Engineer: The target is dihydroneopterin aldolase from candidate division MSBL1: MPKNPQEDPAKEHFDSNTTDRERAIFEGAITLGAIYHQFVGAPIHDPKVLERAMEKTATAQPFTESAEVKITSDSGKKEPPYEYPELTGKMLEIGILAKYGEAQVELGMQYVPELDYPLMFIKTLNP

The starting binder is an antibody Fv: VH: QVQLVQSGAEVKKPGASVKVSCKAFGYTFDSYIIHWVRQAPGQGLEWVGWIYPLLGIANYAQKFQGRVTMTRDTSISTAYMELSRLRSDDTAVYYCARENVLRYALDIWGQGTMVTVSS VL: DIQMTQSPSSVSASVGDRVTIACRASESIGTNLNWYQQRPGKAPQLLIYAASSLQSGVPSRFSGSGSGTDFTLTINSLQPEDFATYYCQQDKGSTSTFGGGTKLEIK

Here is the predicted structure of the unmutated complex.
């Protein structure tokens, strides 16, 4: 998996003014959105295995250094095996560490109750 | 009892494809990541990839990208690994193994499937 | 990708000896390091997970240590059944890598 601009065959397709930081943000945001949409709706047989699968899937993407996924399921009375809860954005906290060249950024996702929305955002930019 | 049972030995010519099966018994197949690992005669273990059977999501070692496909049939608790454009250095025993949830280690291994590629 | 270097490639020892096998990662893997035993003609078996935790049913003469890049498997008081090849494995992130193996021969 490419980690550096010199090893990046796709670089020519980006505007020549694109900074390494902008590229890192872009790649981290794609990774975050991809794993969210790929996994939301999955039945939660075991949240720890699902967290692991999401983390492994995220880190398989170009320029993704690491990922951390936490699933907090509802404490409702619904009982497996009749009905497994399905993964929703409300249950998810995600951190993605993306790198491109010397740039390093952290992308995040969490449910924001006042917005009623599973918000994806830039968490940390290195100084 | 928890176990993984693999399909029988295969003999193939260069350029062909092979599909190895791995049937799970005694646990909830969908809920555990399955890895594939191969071992050429007299050589060490080489990781090929993993599949998450619930969603069919897989990831492969770079060496095998474009030649390997991992799939599953959840209705019969079976994982598959298909390797295409075979060459003589693909001759190996191919293992499937289950990843333990909390230990992130391969705790249950299939018996192995010998794949021989010769002209 | 993370390379795993295992040493020695082989070792001869007597029953009752202590043997130490080393594994080094090309970058830090924390404690995401597992050890496997493979007897001739058999599938590998898990010995140690998370660098130092013994798998259920594994004799206490086996121990693991290390974190970061340097890891050690120690076998105290070798037994005849310990004749096997030992592999380390890293499982950090989306890919995995095995060490080249250490063949333990009993004199």

Where do they meet?

Analyst: Mostly on a helical face of the target, where F39, V49, L50 and A53 form a hydrophobic patch beside the charged K48, R52, E55 and K56 and a loop carrying P43 and H45. I mark antibody residues heavy or light, numbered sequentially along each chain; unmarked residues are the target's. All structures and outcomes here are computed, with no binder made or measured.

Engineer: What does heavy V101→E do?

Analyst: This CDR-H3 valine rests against V49. Predicted binding is essentially unchanged, so the start remains the running best. Glutamate still reaches V49 but sits near the like-charged D46, and heavy Y52 loses its V49 contact.

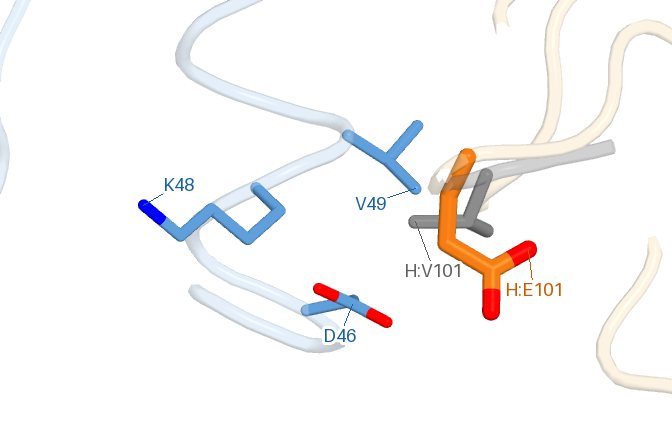
Heavy V101→E is shown with the old side chain gray, the new one orange, and target D46, K48 and V49 blue. Here and below, any dashes link polar atoms that lie close in one sampled model; only those that persist from model to model count as bonds in the text.

Engineer: And heavy I57→M, in CDR-H2?

Analyst: The isoleucine lies against Q38 and F39. This design scores below the start. Methionine touches the same pair, and heavy E99 gains a salt bridge to K56, so the contacts don't explain the drop.

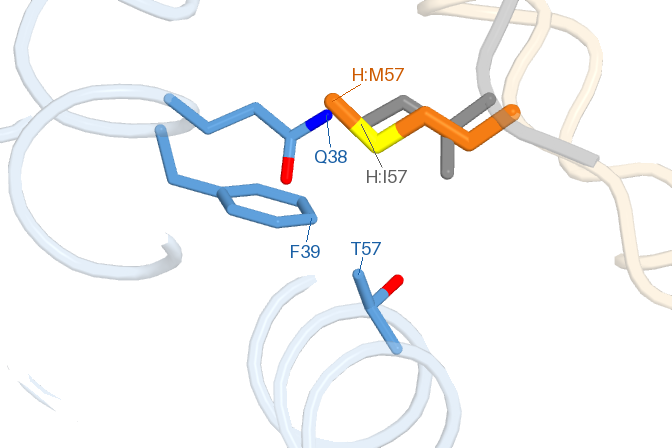
Heavy I57→M appears beside target Q38 and F39.

Engineer: How about heavy V101→Y + light S94→Y?

Analyst: The valine touches V49; the serine, in CDR-L3, nestles against K56, T59 and A60 and hydrogen-bonds to the target backbone. Predicted binding is greatly reduced. No reliable bound arrangement emerges, so neither tyrosine can be singled out.

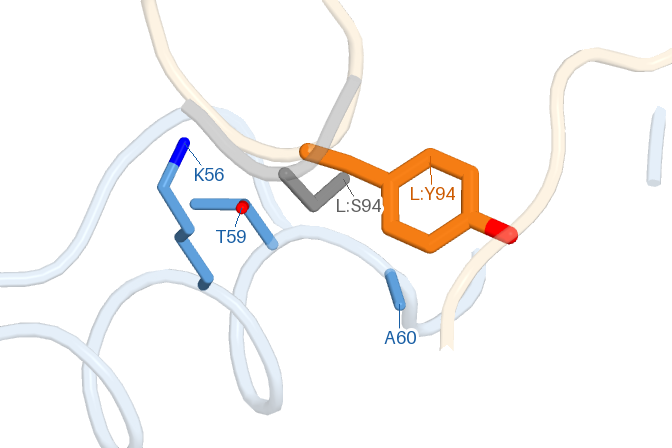
Light S94→Y is drawn with target K56, T59 and A60.

Engineer: What of heavy Y104→W + light S94→Q?

Analyst: The CDR-H3 tyrosine leans on R52, and the serine bonds to the backbone of T59 and A60. The pair is predicted to destabilize the complex severely. The antibody's placement becomes uncertain, leaving the cause open.

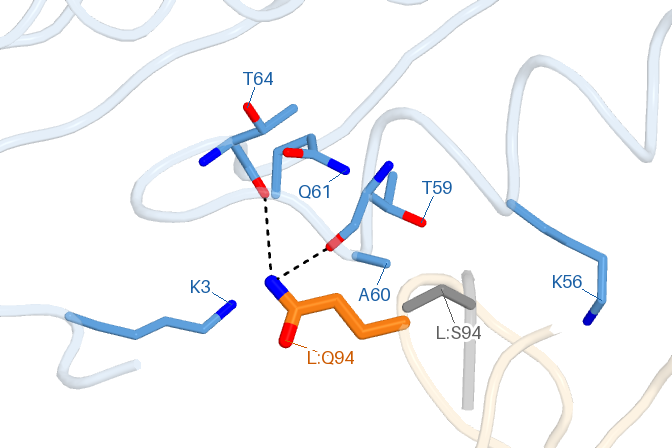
Light S94→Q appears among target residues including K56, T59 and A60.

Engineer: What happens with heavy L54→P?

Analyst: That CDR-H2 leucine touches P43 and H45. The design is a far better predicted binder and becomes the running best. Proline keeps only H45, while the light S94 side chain shifts its hydrogen bonding from the backbone of T59 and A60 to that of K56. Those contacts hardly explain the gain; perhaps proline's restricted backbone holds the loop in a suitable shape.

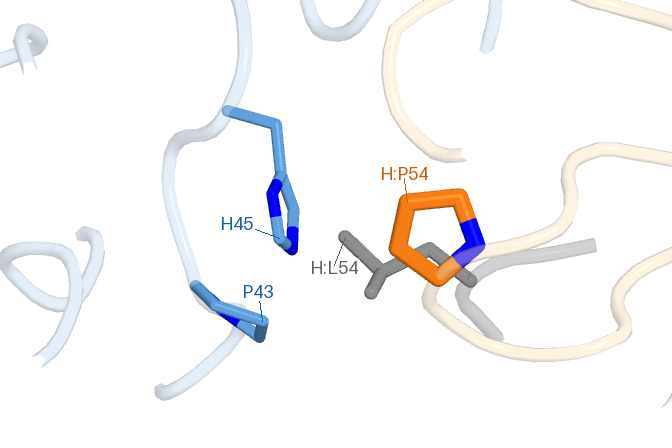
Heavy L54→P is shown beside target P43 and H45.

Engineer: From there, heavy Y52→G?

Analyst: This CDR-H2 ring covers F39, V49, L50 and A53. The design scores far below the running best and has no dependable pose. Glycine probably leaves the hydrophobic patch uncovered and may loosen the loop.

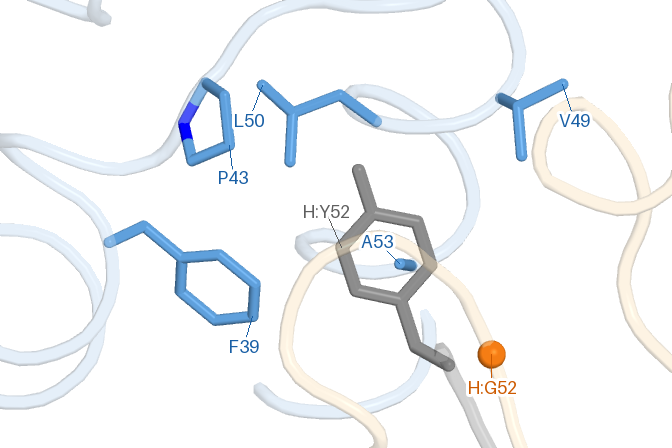
Heavy Y52→G is drawn with target F39, V49, L50 and A53.

Engineer: And heavy I33→V + light S94→T?

Analyst: The CDR-H1 isoleucine now meets V49 and A53; the serine bonds to K56 and T59. Predicted binding is sharply reduced. Valine only grazes V49, and threonine keeps T59 and A60 but loses K56. New contacts from heavy W50 to A53 and light D91 to K56 apparently cannot make up for the thinner packing.

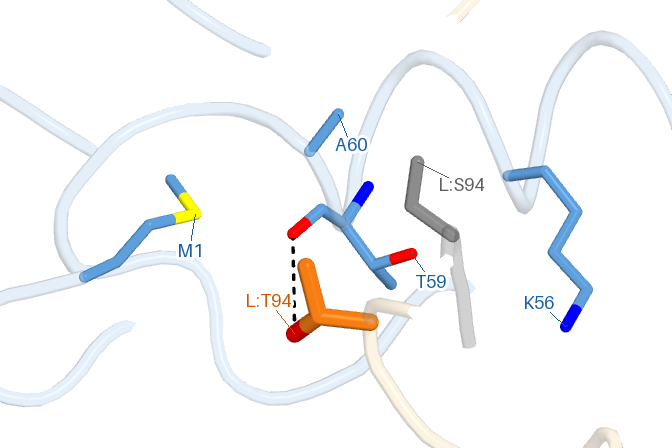
Light S94→T appears with target K56, T59 and A60.

Engineer: What about heavy Y52→R + heavy P54→M?

Analyst: The tyrosine spans the hydrophobic patch, and the proline touches H45. This design is far inferior by the score, with no trustworthy pose. Burying a charge among nonpolar groups could be costly, as could losing proline's rigidity.

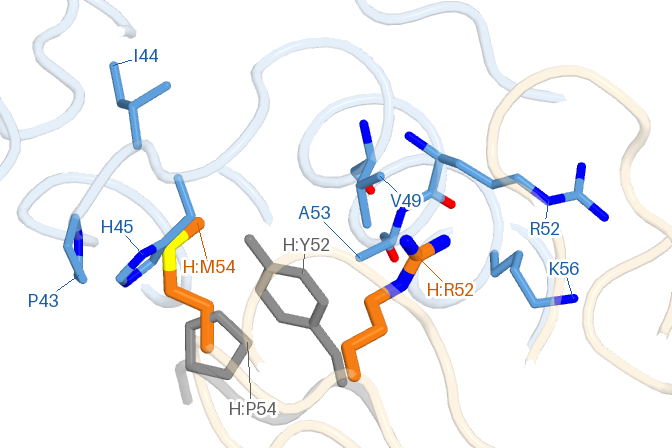
Heavy Y52→R + heavy P54→M is laid onto the earlier design's pose, near target H45, V49 and A53.

Engineer: How does heavy Y104→L + light S94→Y fare?

Analyst: The outgoing tyrosine contacts R52; the serine bonds to K56 and T59. Predicted binding is about the same, and neither change is kept. Leucine still meets R52, which gains contacts from heavy V101 and the light D91 backbone. The new tyrosine lies along K56, T59 and A60 without hydrogen bonds, so packing may compensate for them.

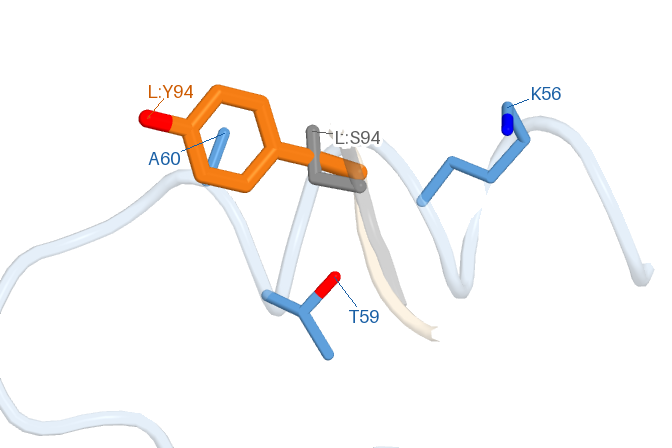
Light S94→Y is shown against target K56, T59 and A60.

Engineer: And heavy P54→Q + heavy Y104→Q?

Analyst: The old residues touch H45 and R52, respectively. The result is a poorer predicted binder. Heavy Q54 trades H45 for packing and a backbone hydrogen bond at P43, and heavy Q104 bonds to R52. Such bonds compete with water and may not repay the loss of proline.

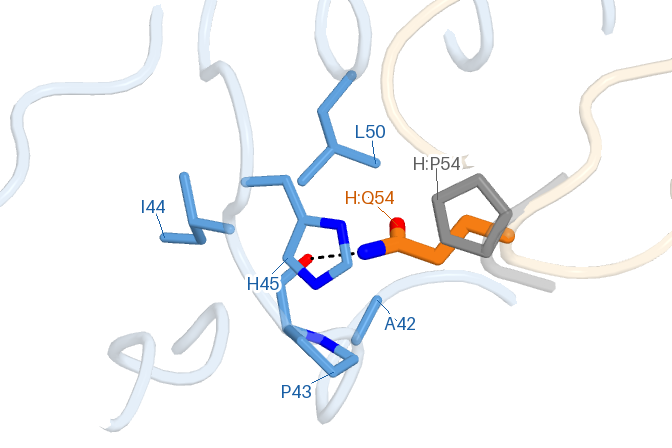
Heavy P54→Q appears beside the target loop from A42 to H45.

Engineer: What does heavy D30→N + heavy R103→Q give?

Analyst: The CDR-H1 aspartate touches H45, while the CDR-H3 arginine has no lasting target contact. This design scores above the running best and replaces it. Asparagine keeps H45, glutamine stays unengaged, and R52 gains heavy V101 packing and a light D91 backbone bond. Removing a positive charge facing a helix rich in them may help, but the two changes aren't separated.

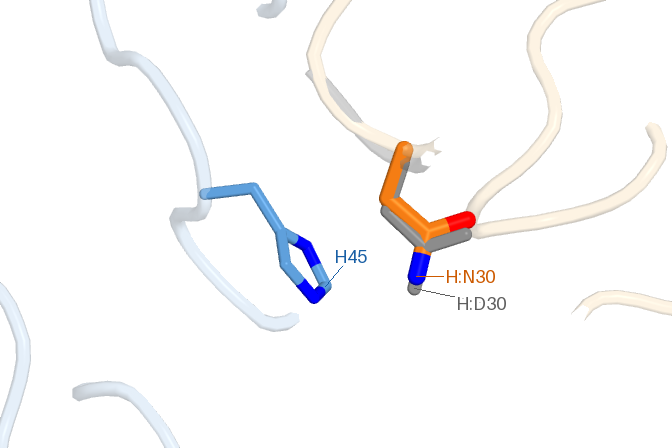
Heavy D30→N is drawn next to target H45.

Engineer: Then heavy Y32→R + light D91→G?

Analyst: The tyrosine only brushes V49, whereas the CDR-L3 aspartate forms salt bridges with R52 and K56. Predicted binding is reduced. Arginine is just as peripheral, glycine loses both bridges, and heavy V101 slips off K48 and R52. The missing carboxylate is the likelier cause.

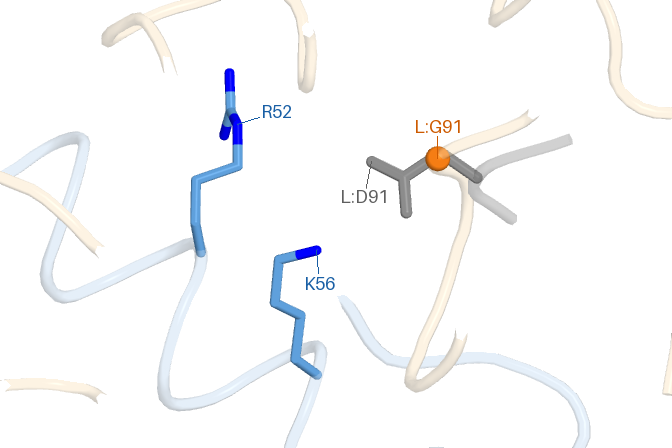
Light D91→G is shown with target R52 and K56.

Engineer: How about heavy N30→V + heavy Y52→V?

Analyst: The asparagine meets H45, and the tyrosine covers the hydrophobic patch. The combination is predicted to destabilize the complex. Heavy V30 retains H45, but heavy V52 reaches only A53, and neighboring contacts loosen. Valine seems too short to replace the ring.

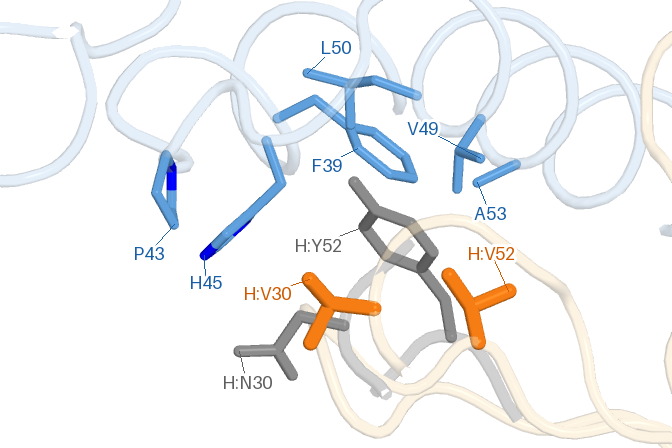
Heavy N30→V + heavy Y52→V appears with target F39, H45, V49, L50 and A53.

Engineer: And heavy L102→D + heavy Y104→R?

Analyst: In CDR-H3, the leucine skims K48 and the tyrosine leans on R52. The design is superior by the score, making it the running best. Aspartate forms a salt bridge with K48, and arginine forms one with E55 while lying against R52 despite their like charges. Matching the helix's charges plausibly explains the gain, though neither change earns the credit alone.

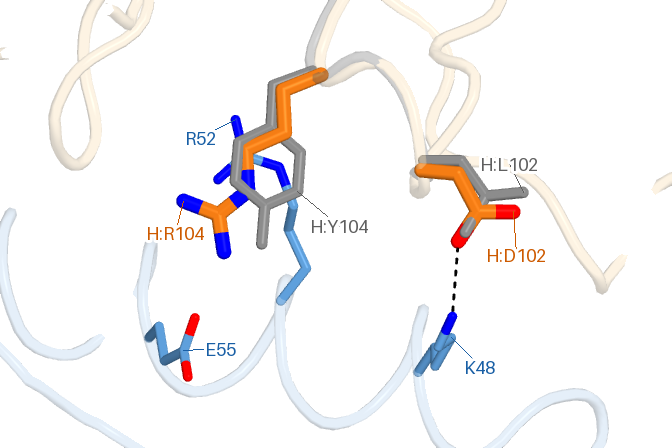
Heavy L102→D + heavy Y104→R is drawn with target K48, R52 and E55.

Engineer: What about heavy P54→L + heavy R104→Y, restoring both starting residues?

Analyst: The proline contacts H45; the arginine, R52 and E55. This is a much poorer predicted binder. Leucine touches P43 instead, and tyrosine keeps R52 without bridging to E55. That fits a role for loop rigidity, charge pairing or both.

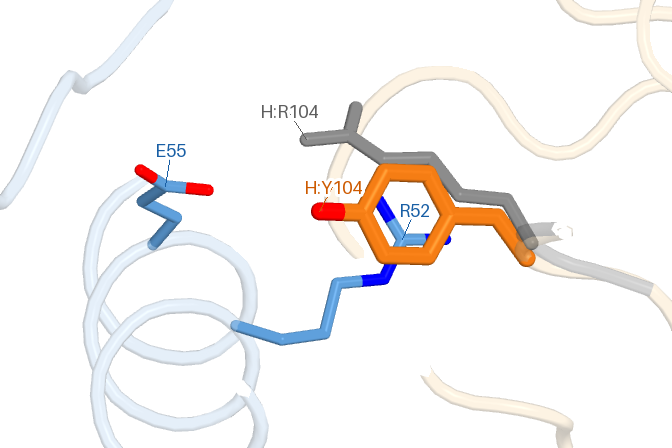
Heavy R104→Y is shown beside target R52 and E55.

Engineer: How does heavy Y52→F + light S94→A compare?

Analyst: The tyrosine sits on the hydrophobic patch, and the serine bonds to K56 and T59. Predicted binding is roughly unchanged, so the running best stands. Phenylalanine covers the same patch, and alanine keeps serine's packing without its hydrogen bonds. Neither hydroxyl appears essential.

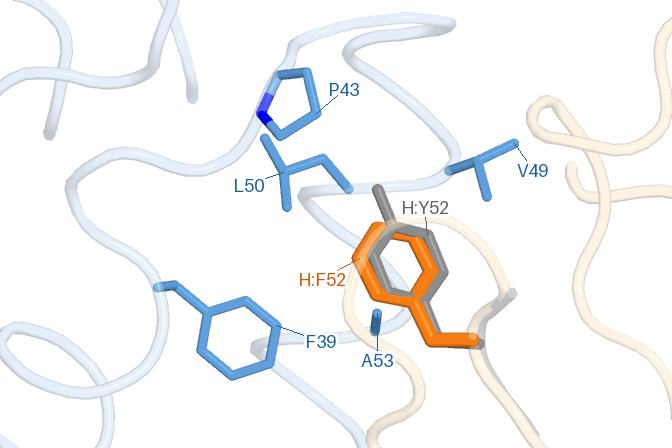
Heavy Y52→F appears with target F39, V49, L50 and A53.

Engineer: And light S94→L alone?

Analyst: The serine fits against K56, T59 and A60. The design scores below the running best. Leucine keeps T59 and A60 but loses K56 and the hydrogen bonds. The K56 contact may matter more than size, since alanine and tyrosine retain it in the designs that score level.

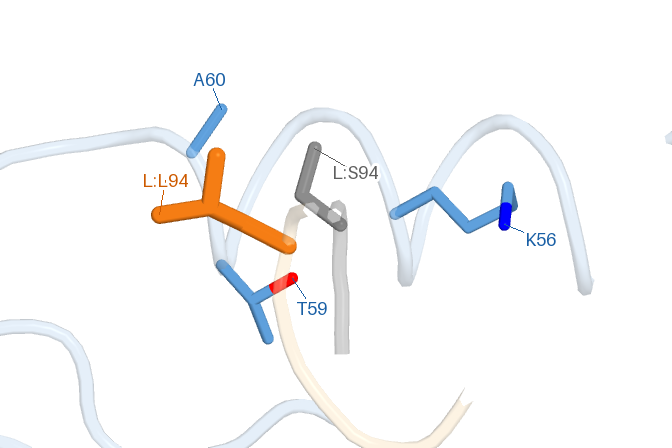
Light S94→L is drawn with target K56, T59 and A60.

Engineer: Which design is best overall?

Analyst: The one carrying heavy D30→N + heavy L54→P + heavy L102→D + heavy R103→Q + heavy Y104→R, with the light chain unchanged. It is a far better predicted binder than the start, with a confidently modelled interface: VH: QVQLVQSGAEVKKPGASVKVSCKAFGYTFNSYIIHWVRQAPGQGLEWVGWIYPPLGIANYAQKFQGRVTMTRDTSISTAYMELSRLRSDDTAVYYCARENVDQRALDIWGQGTMVTVSS VL: DIQMTQSPSSVSASVGDRVTIACRASESIGTNLNWYQQRPGKAPQLLIYAASSLQSGVPSRFSGSGSGTDFTLTINSLQPEDFATYYCQQDKGSTSTFGGGTKLEIK

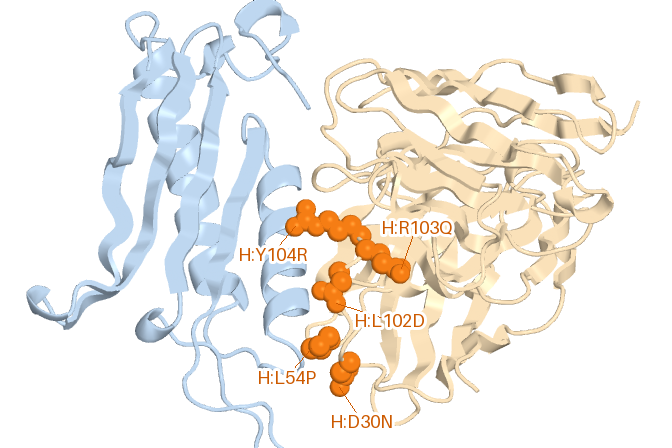
The final complex has the target pale blue, the binder pale orange, and side chains differing from the start as orange spheres.

Engineer: So what does this target want from a binder?

Analyst: The predictions favor an aromatic ring at heavy 52 over the hydrophobic patch, flanked by isoleucines at heavy 33 and 57, with proline at heavy 54 beside H45. Around that core they favor complementary charges: heavy E99 and light D91 for R52 and K56, heavy D102 for K48, and heavy R104 for E55. Neutral amides at heavy 30 and 103 are favored as a pair, and light 94 appears to need contact with K56, T59 and A60 together, which serine supplies.

They argue against a small or charged residue at heavy 52, methionine at heavy 57, and giving up heavy P54 or light D91, though much of that evidence comes from paired changes. Larger residues at light 94 bring no predicted gain and often accompany a loss.